The target was small ribosomal subunit protein bS16.

Target sequence: MVKLRLKRFGRRNRSHYRITAVDGRRPRDSRVLEELGWYDPRAKTADQQVSLNRERIEHWLSVGAQPSDTLRNLLVRHGIVVRNK

Starting antibody Fv, with heavy chain (HC) and light chain (LC) each numbered sequentially: VH: QITLKESGPTLVKPTQTLTLTCTFSGFSDSNSWIIDSWIRQPPGKALEWLASIYLNDDKDYNPSLKSRLTVTKDTSKNQVVLTMTNMDPVDTATYYCARDKFSSFAYWGQGTLVTVSS VL: DIQMTQSPSSLSTSVGDRVTITCRASQDIDDDLAWYQQKPGKAPKLLIYDAKNLQSGVASRFSGSGSGTDFTFTISSLQPEDVATYFCQQSDDDPYTFGQGTKLEIK

The two are predicted to dock like this:
């Protein structure tokens, strides 16, 4: 029921993303449950590209939260285990 | 305790250059994206965004003012600096620095009134 | 530039009343809208981000809704300390722009 998603911020032609846990039961008015980090796909260095709250992300995954496909790939690339159902 | 503090002159003559400094303290949230911004408010009027400087040193400027604005940061001093050239009486306003949390201005300084007059 | 138009420009009501303020964007801004409270001589205080999310430390009587071009800010039961000017702000594209404000007073 909880989903882990990337939400765009910044200008439309220079997008940045934040990583959020959301209540998937309210698709129109999804409430953000927790902010989990951020991702800048165009950053030039690795330390400027992503920040992950690993402990909180792993907590949400452990209670069954499902990341979007894009976020799953990002988490796996950074060494976070995301199990298939 | 989180604080932002604007500093600089409160009176500027027309055509002079304004330099304002924002000093940040008390921030420990390493998971927040850092965008520092300057925003002004003429007396009795709406807020106007001026410039932002991003974690990766990218800079955005209000297009209507871009030729007059420069924003820089000094991470060793926890400071962001705004320079605005060719000041005019219509630029009289309270100038705020703010720290953005995902494009919403969550933290603000107290503001500094800058008066531009002869 | 994206214009943000608030309605009403001022409002006078009683303690305990429900307050509703609207904000319209000149183009679709998804949910990239924030609401601020500003008291005289003070900096704005962020209340609502992403149209509907309550900022940490903000009272639950404040709420926001909407997406696209039409947005609503609500105070469920007005308190004396809520006397202020309220602004919307879009963050969909530069320049970031603010509504002209709604001045809220108590009768």
């Amino acid at each position: 029921m909880v989903k882990l998603r990337l939400k765009r911020f910044g200008r439309r032609n220079r997008s940045h993303y934040r990583i959020t846990a959301v209540d998937g039961r309210r698709p129109r008015d999804s409430r953000v449950l927790e902010e989990l980090g951020w991702y800048d796909p165009r950053a030039k260095t690795a330390d400027q590209q992503v920040s992950l709250n690993r402990e909180r992300i792993e907590h949400w995954l452990s209670v069954g939260a499902q990341p979007s496909d894009t976020l799953r790939n990002l988490l796996v690339r950074h060494g976070i285990v995301v199990r298939n159902k | 305790q989180i604080t932002l503090k604007e500093s600089g002159p409160t009176l500027v003559k027309p055509t002079q250059t304004l330099t304002l400094t924002c000093t940040f303290s008390g921030f420990s949230d390493s998971n927040s994206w850092i965008i520092d911004s300057w925003i002004r408010q003429p007396p009795g009027k709406a807020l106007e965004w001026l410039a932002s400087i991003y974690l990766n040193d990218d800079k955005d400027y209000n297009p209507s003012l871009k030729s007059r604005l420069t924003v820089t940061k000094d991470t060793s001093k926890n400071q962001v600096v705004l320079t605005m050239t060719n000041m005019d009486p219509v630029d009289t306003a309270t100038y705020y620095c703010a720290r953005d949390k995902f494009s919403s201005f969550a933290y603000w300084g107290q503001g500094t009134l800058v008066t531009v007059s002869s | 530039d994206i214009q943000m138009t608030q309605s009403p420009s001022s409002l006078s009501t009683s303690v305990g009343d429900r307050v509703t303020i609207t904000c319209r964007a000149s183009q679709d801004i998804d949910d990239d809208l924030a609401w601020y409270q500003q008291k005289p001589g003070k900096a704005p205080k962020l209340l609502i981000y992403d149209a509907k999310n309550l900022q940490s430390g903000v009272a639950s009587r404040f709420s926001g809704s909407g997406s696209g071009t039409d947005f609503t800010f609500t105070i469920s039961s007005l308190q004396p300390e809520d006397v202020a000017t309220y602004f919307c702000q879009q963050s969909d594209d530069d320049p970031y722009t603010f509504g002209q404000g709604t001045k809220l007073e108590i009768k």

All structures and binding effects described here were predicted by computation, and none was measured.

In round 1, LC p.Ser91Glu was predicted to be neutral, and the starting design remained the parent. Ser91, in CDR-L3, had only grazed target Gly10, and the glutamate found no lasting partner. Elsewhere, HC Ser32 and the HC Trp33 backbone gained hydrogen bonds to target Glu35 and Arg18, respectively, while HC Asp29 came near the like-charged Glu35. HC Tyr54, Phe102 and Ser103 lost their respective contacts with target His16, Phe9 and Gly10. These gains and losses may have canceled out.

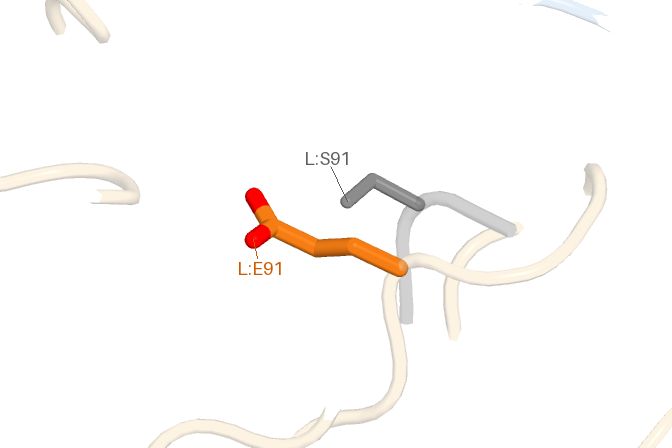
LC p.Ser91Glu, with the old side chain gray and the new one orange; target residues, blue in the close-ups, are here too distant to be drawn. These views use one predicted model apiece and draw its polar contacts as dashes; the text goes by what most predictions agree on, which may be fewer bonds.

Round 2 introduced LC p.Ile29Tyr, which was computed to be unfavorable and was dropped. Ile29, in CDR-L1, had made no stable contact with the target, and the variant could not be placed reliably, so contacts did not explain the result. A larger ring might have disturbed the loop carrying LC Asp31 and Asp32, both of which formed salt bridges to the target.

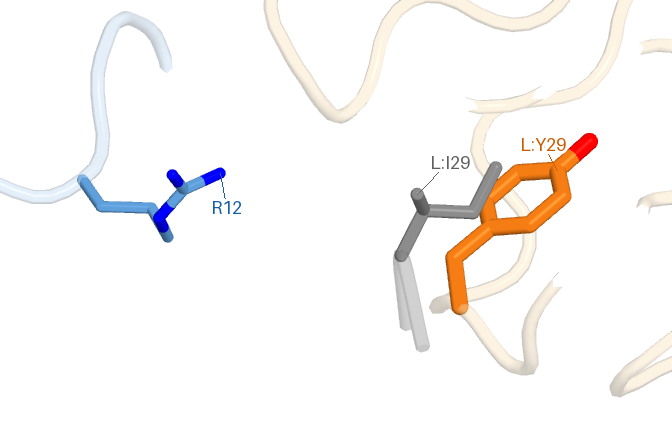
LC p.Ile29Tyr, shown with target Arg12.

HC p.Phe102Asn, in round 3, was disfavored by the calculation and was not kept. In the parent, this CDR-H3 phenylalanine lay against target Phe9, Arg18 and Glu35. The variant gave no trustworthy binding geometry, but a small polar amide was plausibly a poor substitute for a broad nonpolar side chain.

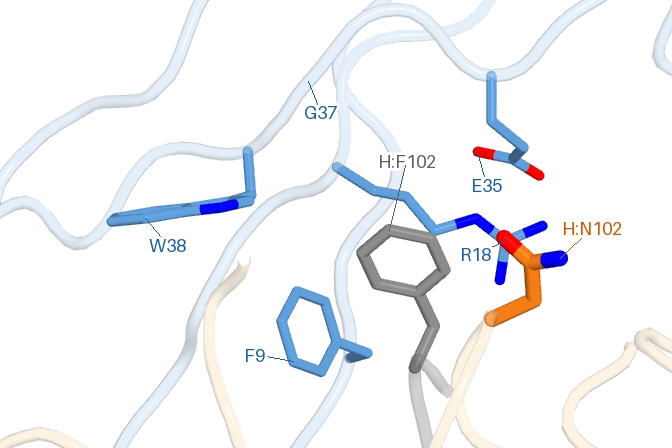
HC p.Phe102Asn laid onto the parent's pose, with target Phe9, Arg18, Glu35, Gly37 and Trp38.

In round 4, HC p.Phe102Gly was predicted to be strongly deleterious, and Phe102 stayed. Again the model could not settle on a bound arrangement. Glycine removed the side chain altogether and probably loosened CDR-H3, which could explain a larger penalty than with asparagine.

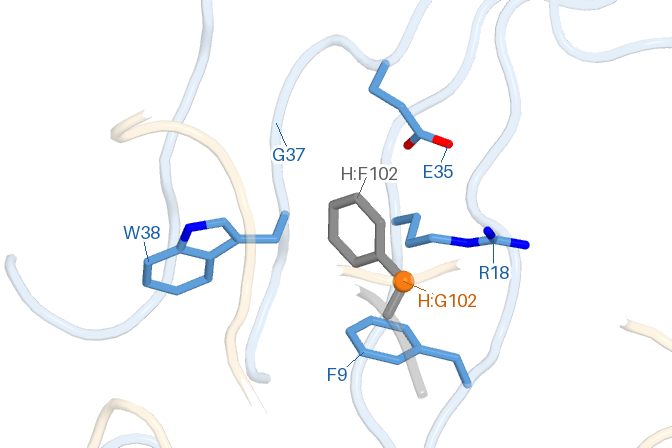
HC p.Phe102Gly, shown with target Phe9, Arg18, Glu35, Gly37 and Trp38.

The round 5 mutation, HC p.Trp33Tyr, was computed to be favorable and gave the new parent. The CDR-H1 tryptophan had merely brushed target Trp38. Tyrosine packed against target Phe9, His16 and Trp38 and formed a hydrogen bond with His16. The smaller ring apparently fitted this aromatic patch better than the indole had, while also offering a hydroxyl for polar contact.

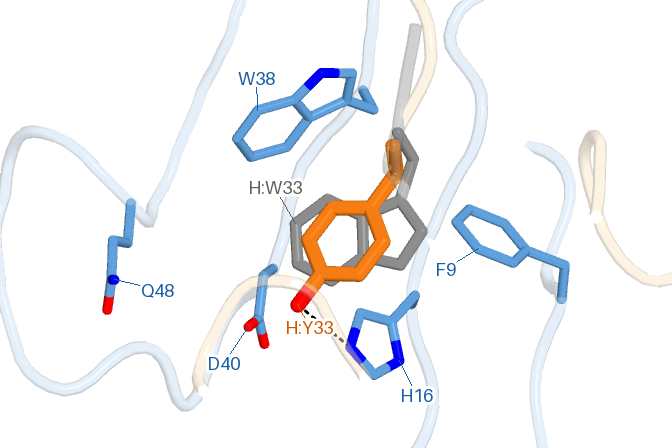
HC p.Trp33Tyr, shown with target Phe9, His16, Trp38, Asp40 and Gln48.

In round 6, HC p.Asn56Ser made the design more likely to bind, by the model, and was carried forward. Asn56, in CDR-H2, had hydrogen-bonded to target Asp40 in the starting design, but in the parent it only skirted target Arg14, Asp40 and Gln48. Serine kept a faint contact with Gln48, and elsewhere LC Asp93 gained a hydrogen bond to the backbone of target Arg12. The local contacts offered little explanation, so the benefit may have come from a small shift in how the Fv sat.

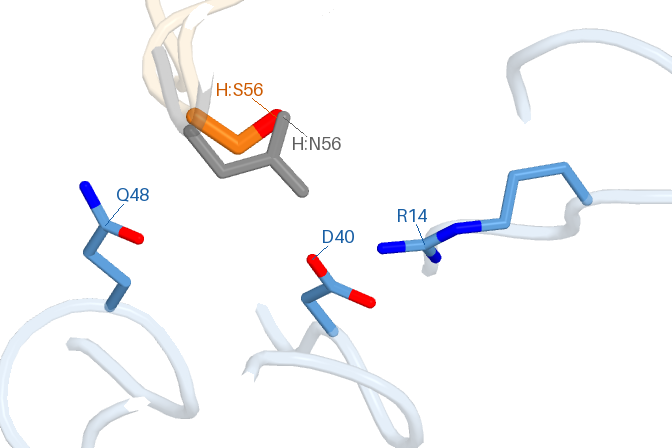
HC p.Asn56Ser, shown with target Arg14, Asp40 and Gln48.

Round 7 tested HC p.Tyr54Ile, which was predicted to be deleterious and was discarded. The CDR-H2 tyrosine had rested on target His16, whereas isoleucine hardly reached His16 or target Arg14. A shorter, branched side chain probably could not reproduce the packing of one ring against another.

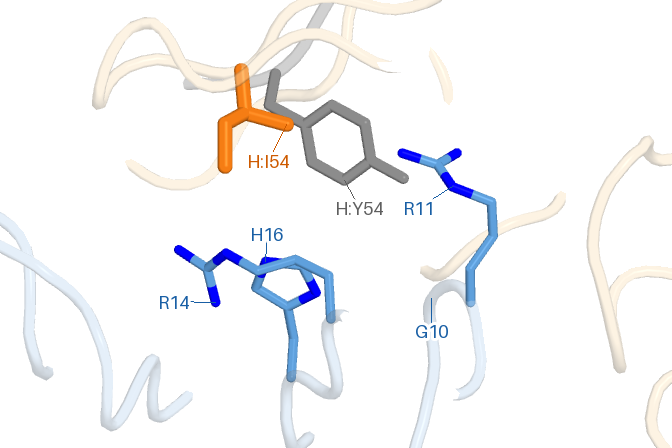
HC p.Tyr54Ile, shown with target Gly10, Arg11, Arg14 and His16.

The calculation neither favored nor disfavored LC p.Asp30Ser in round 8, so the parent was unchanged. In this comparison the CDR-L1 aspartate was only marginally in contact with target Arg12, and serine had no persistent partner. The charge at this position seemed dispensable, perhaps because LC Asp92 also served Arg12.

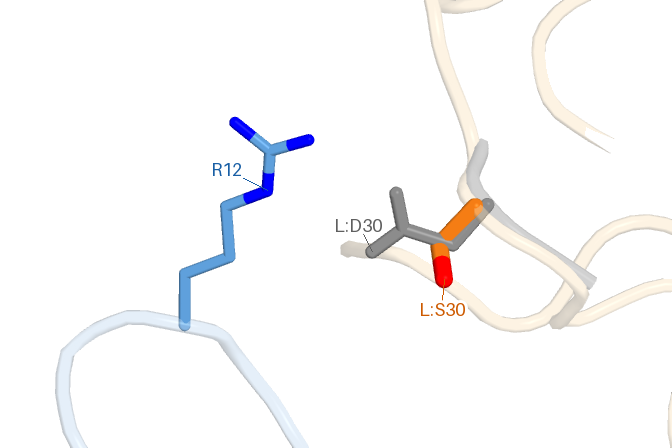
LC p.Asp30Ser, shown with target Arg12.

Round 9 repeated LC p.Ser91Glu on the updated parent, where it was again predicted to be neutral and was not adopted. Serine had lightly touched target Arg8 and Gly10, while glutamate engaged nothing consistently. Nearby, LC Tyr96 gained a hydrogen bond to the backbone of target Arg11. Even beside a basic stretch of the target, an added acid without a partner appeared to bring no advantage.

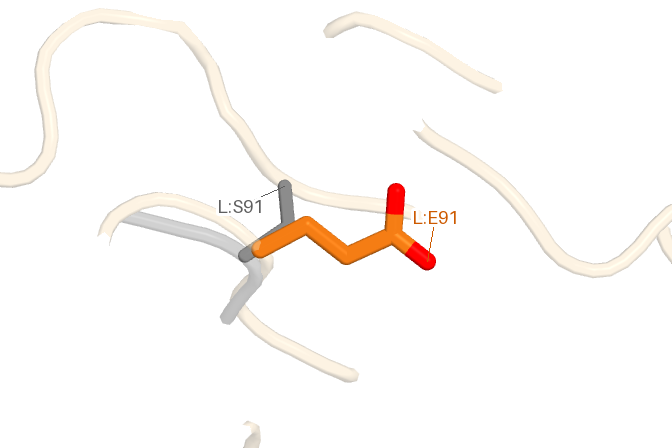
LC p.Ser91Glu, with no target residue near enough to be drawn.

With HC p.Phe102Lys, in round 10, the design was less likely to bind, by the model, and the parent stood. Lysine still lay along target Arg18 and Glu35 but no longer packed against target Phe9. It formed no salt bridge with Glu35, and exchanging a hydrophobic ring for a positive charge beside Arg18 may have been costly.

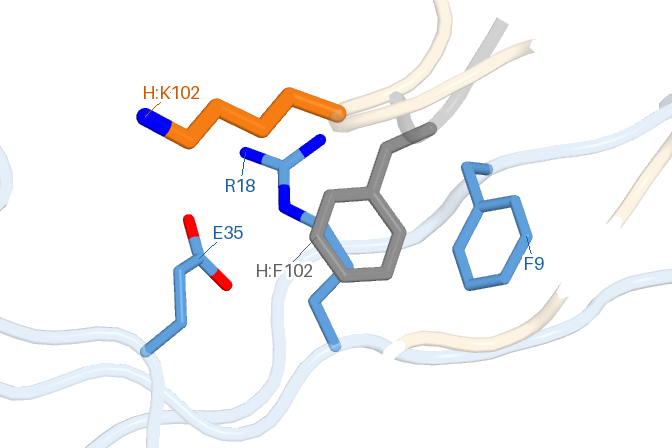
HC p.Phe102Lys, shown with target Phe9, Arg18 and Glu35.

In round 11, LC p.Asp94Thr was predicted to be beneficial and became part of the parent. At this CDR-L3 position both residues packed against target Arg11, so the contacts did not account for the gain. The aspartate had made no salt bridge there, and one possibility was that threonine kept the packing without the cost of partly burying a charge.

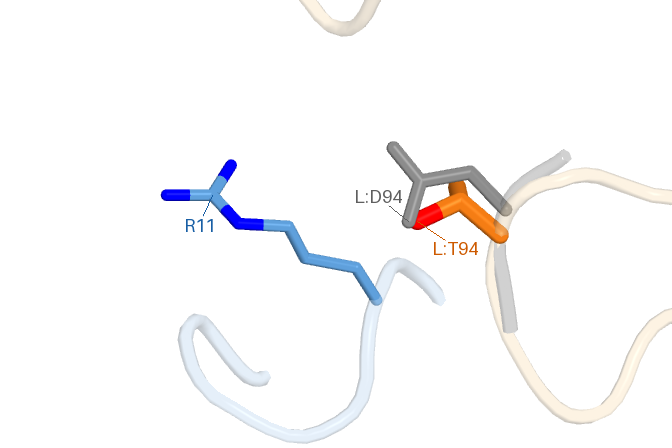
LC p.Asp94Thr, shown with target Arg11.

HC p.Phe102Ile, in round 12, was computed to be about neutral, and phenylalanine was retained. Isoleucine packed against target Glu35 and hydrogen-bonded to target Arg18 through its own backbone, but lacked the ring's packing on target Phe9 and Arg18. HC Asp58 switched its salt bridge from target Arg14 to Arg11, and HC Ser103 lost its hydrogen bond to target Gly10. Since isoleucine gave up Phe9 without a net penalty, that loss alone was unlikely to explain the lysine result. Together, the substitutions at this position suggested a need for hydrophobic bulk, aromatic or not.

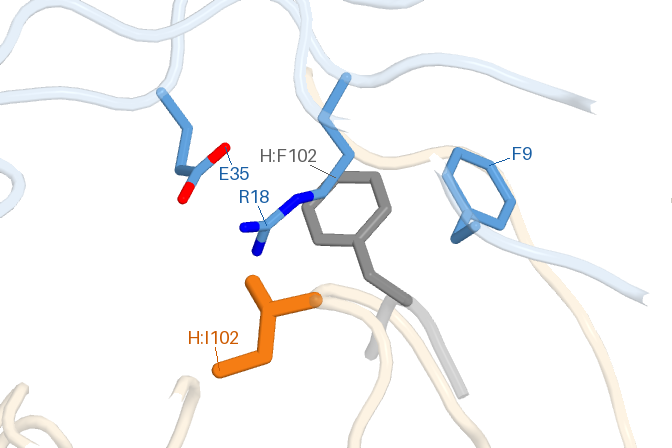
HC p.Phe102Ile, shown with target Phe9, Arg18 and Glu35.

In round 13, HC p.Tyr54Thr was disfavored by the calculation and was set aside. Threonine lost the packing on target His16 and held no other steady contact. The hydrogen bond from HC Tyr33 to His16, absent from this parent's model, reappeared but evidently did not compensate. As with isoleucine at this position, a short branched residue seemed unable to span the gap.

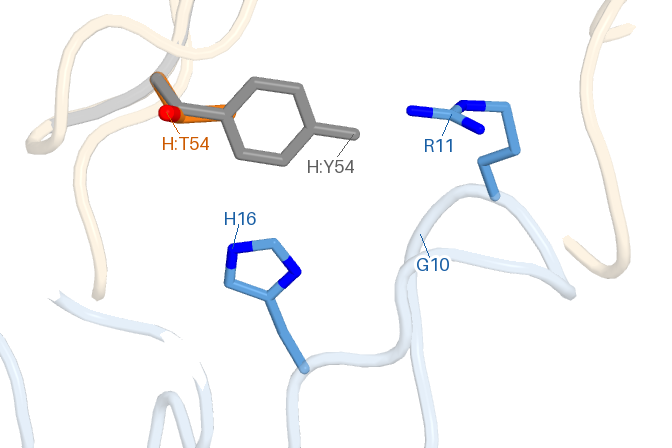
HC p.Tyr54Thr, shown with target Gly10, Arg11 and His16.

Round 14 brought HC p.Ile35Val, which made no appreciable difference to predicted binding and was not carried forward. The CDR-H1 isoleucine had packed against target Phe9, and valine, one carbon smaller, only just reached it. The looser fit may have been tolerated because HC Tyr33 and Phe102 also covered that ring.

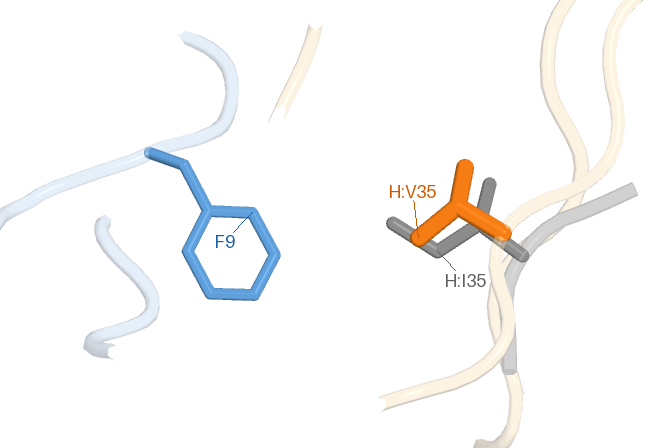
HC p.Ile35Val, shown with target Phe9.

LC p.Tyr96Gln was computed to be unfavorable in round 15, and the tyrosine stayed. This CDR-L3 residue had made glancing contact with target Gly10 and Arg11, which glutamine did not maintain. The salt bridge between LC Asp32 and target Lys7 also disappeared. The ring may therefore have mattered more for positioning the neighboring loops than for its direct contacts.

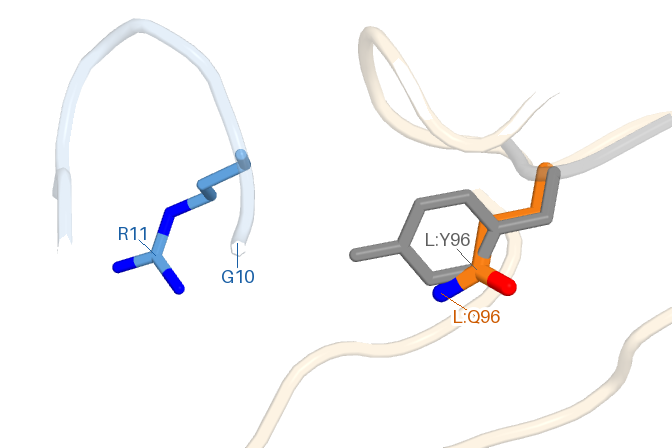
LC p.Tyr96Gln, shown with target Gly10 and Arg11.

In round 16, HC p.Asn31Gln was predicted to be neutral, leaving the parent as it was. Asn31, in CDR-H1, had by now only fleeting contacts with target Glu35, Gly37, Trp38 and Asn53. Glutamine sat just as loosely by target Leu36, Trp38 and Asn53, so the length of this amide side chain seemed to matter little.

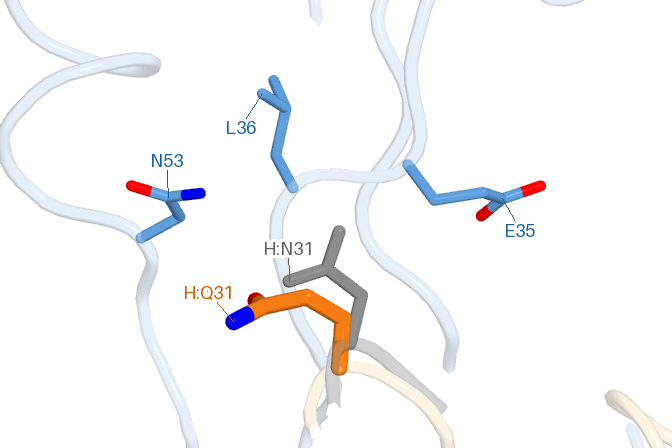
HC p.Asn31Gln, shown with target Glu35, Leu36 and Asn53.

LC p.Lys52Asn, in round 17, left the design about as likely to bind, by the model, and was not retained. The CDR-L2 lysine had leaned on target Asp29, and asparagine hydrogen-bonded to the same residue. The exchange appeared to be roughly even.

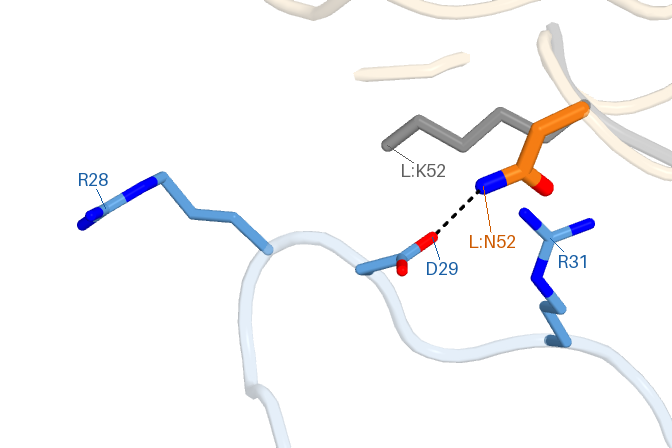
LC p.Lys52Asn, shown with target Arg28, Asp29 and Arg31.

The best design overall carried HC p.Trp33Tyr + HC p.Asn56Ser + LC p.Asp94Thr. The calculation strongly favored it over the starting design and modeled its interface with confidence.

Final sequence: VH: QITLKESGPTLVKPTQTLTLTCTFSGFSDSNSYIIDSWIRQPPGKALEWLASIYLSDDKDYNPSLKSRLTVTKDTSKNQVVLTMTNMDPVDTATYYCARDKFSSFAYWGQGTLVTVSS VL: DIQMTQSPSSLSTSVGDRVTITCRASQDIDDDLAWYQQKPGKAPKLLIYDAKNLQSGVASRFSGSGSGTDFTFTISSLQPEDVATYFCQQSDDTPYTFGQGTKLEIK

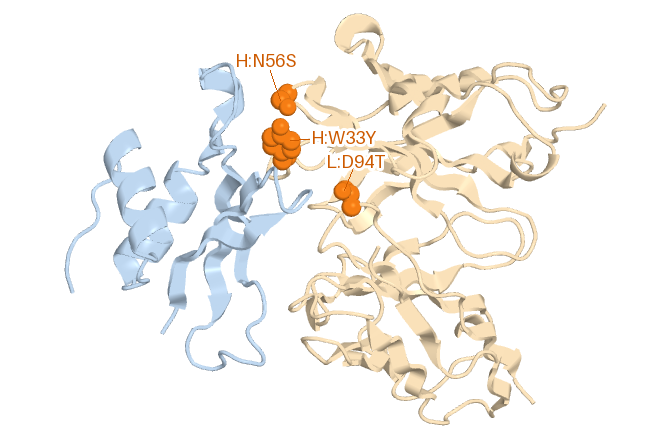
The whole final complex, with the target pale blue, the binder pale orange and the side chains that differ from the start as orange spheres.

Overall, the predictions favored a binder that met the target's aromatic patch of Phe9, His16 and Trp38 with well-fitted rings and nonpolar side chains. That meant tyrosine rather than tryptophan at HC 33, tyrosine at HC 54 to reach His16, and a bulky hydrophobic residue, phenylalanine or isoleucine, at HC 102 beside target Arg18 and Glu35. HC Leu55 and Ile35 completed the packing, with valine tolerated in place of the latter.

Around this patch, the modeled interface paired binder acids with the target's basic residues: HC Asp58 with Arg14, HC Asp60 with Arg11, LC Asp31 and Asp32 with Lys7, LC Asp50 with Arg18, and LC Asp92 with Arg8 and Arg12. None of those acids was mutated, so their individual contributions remained untested. More negative charge was not automatically favored. Glutamate at LC 91 added nothing, threonine was preferred to aspartate at LC 94, and LC Asp30 was replaceable when tested, although it bridged to target Arg12 in the final model. The predictions also favored serine over asparagine at HC 56. They argued against glycine, asparagine or lysine at HC 102, short branched residues at HC 54, and tyrosine at LC 29 or glutamine at LC 96, where the original residues seemed to matter despite having little direct contact with the target.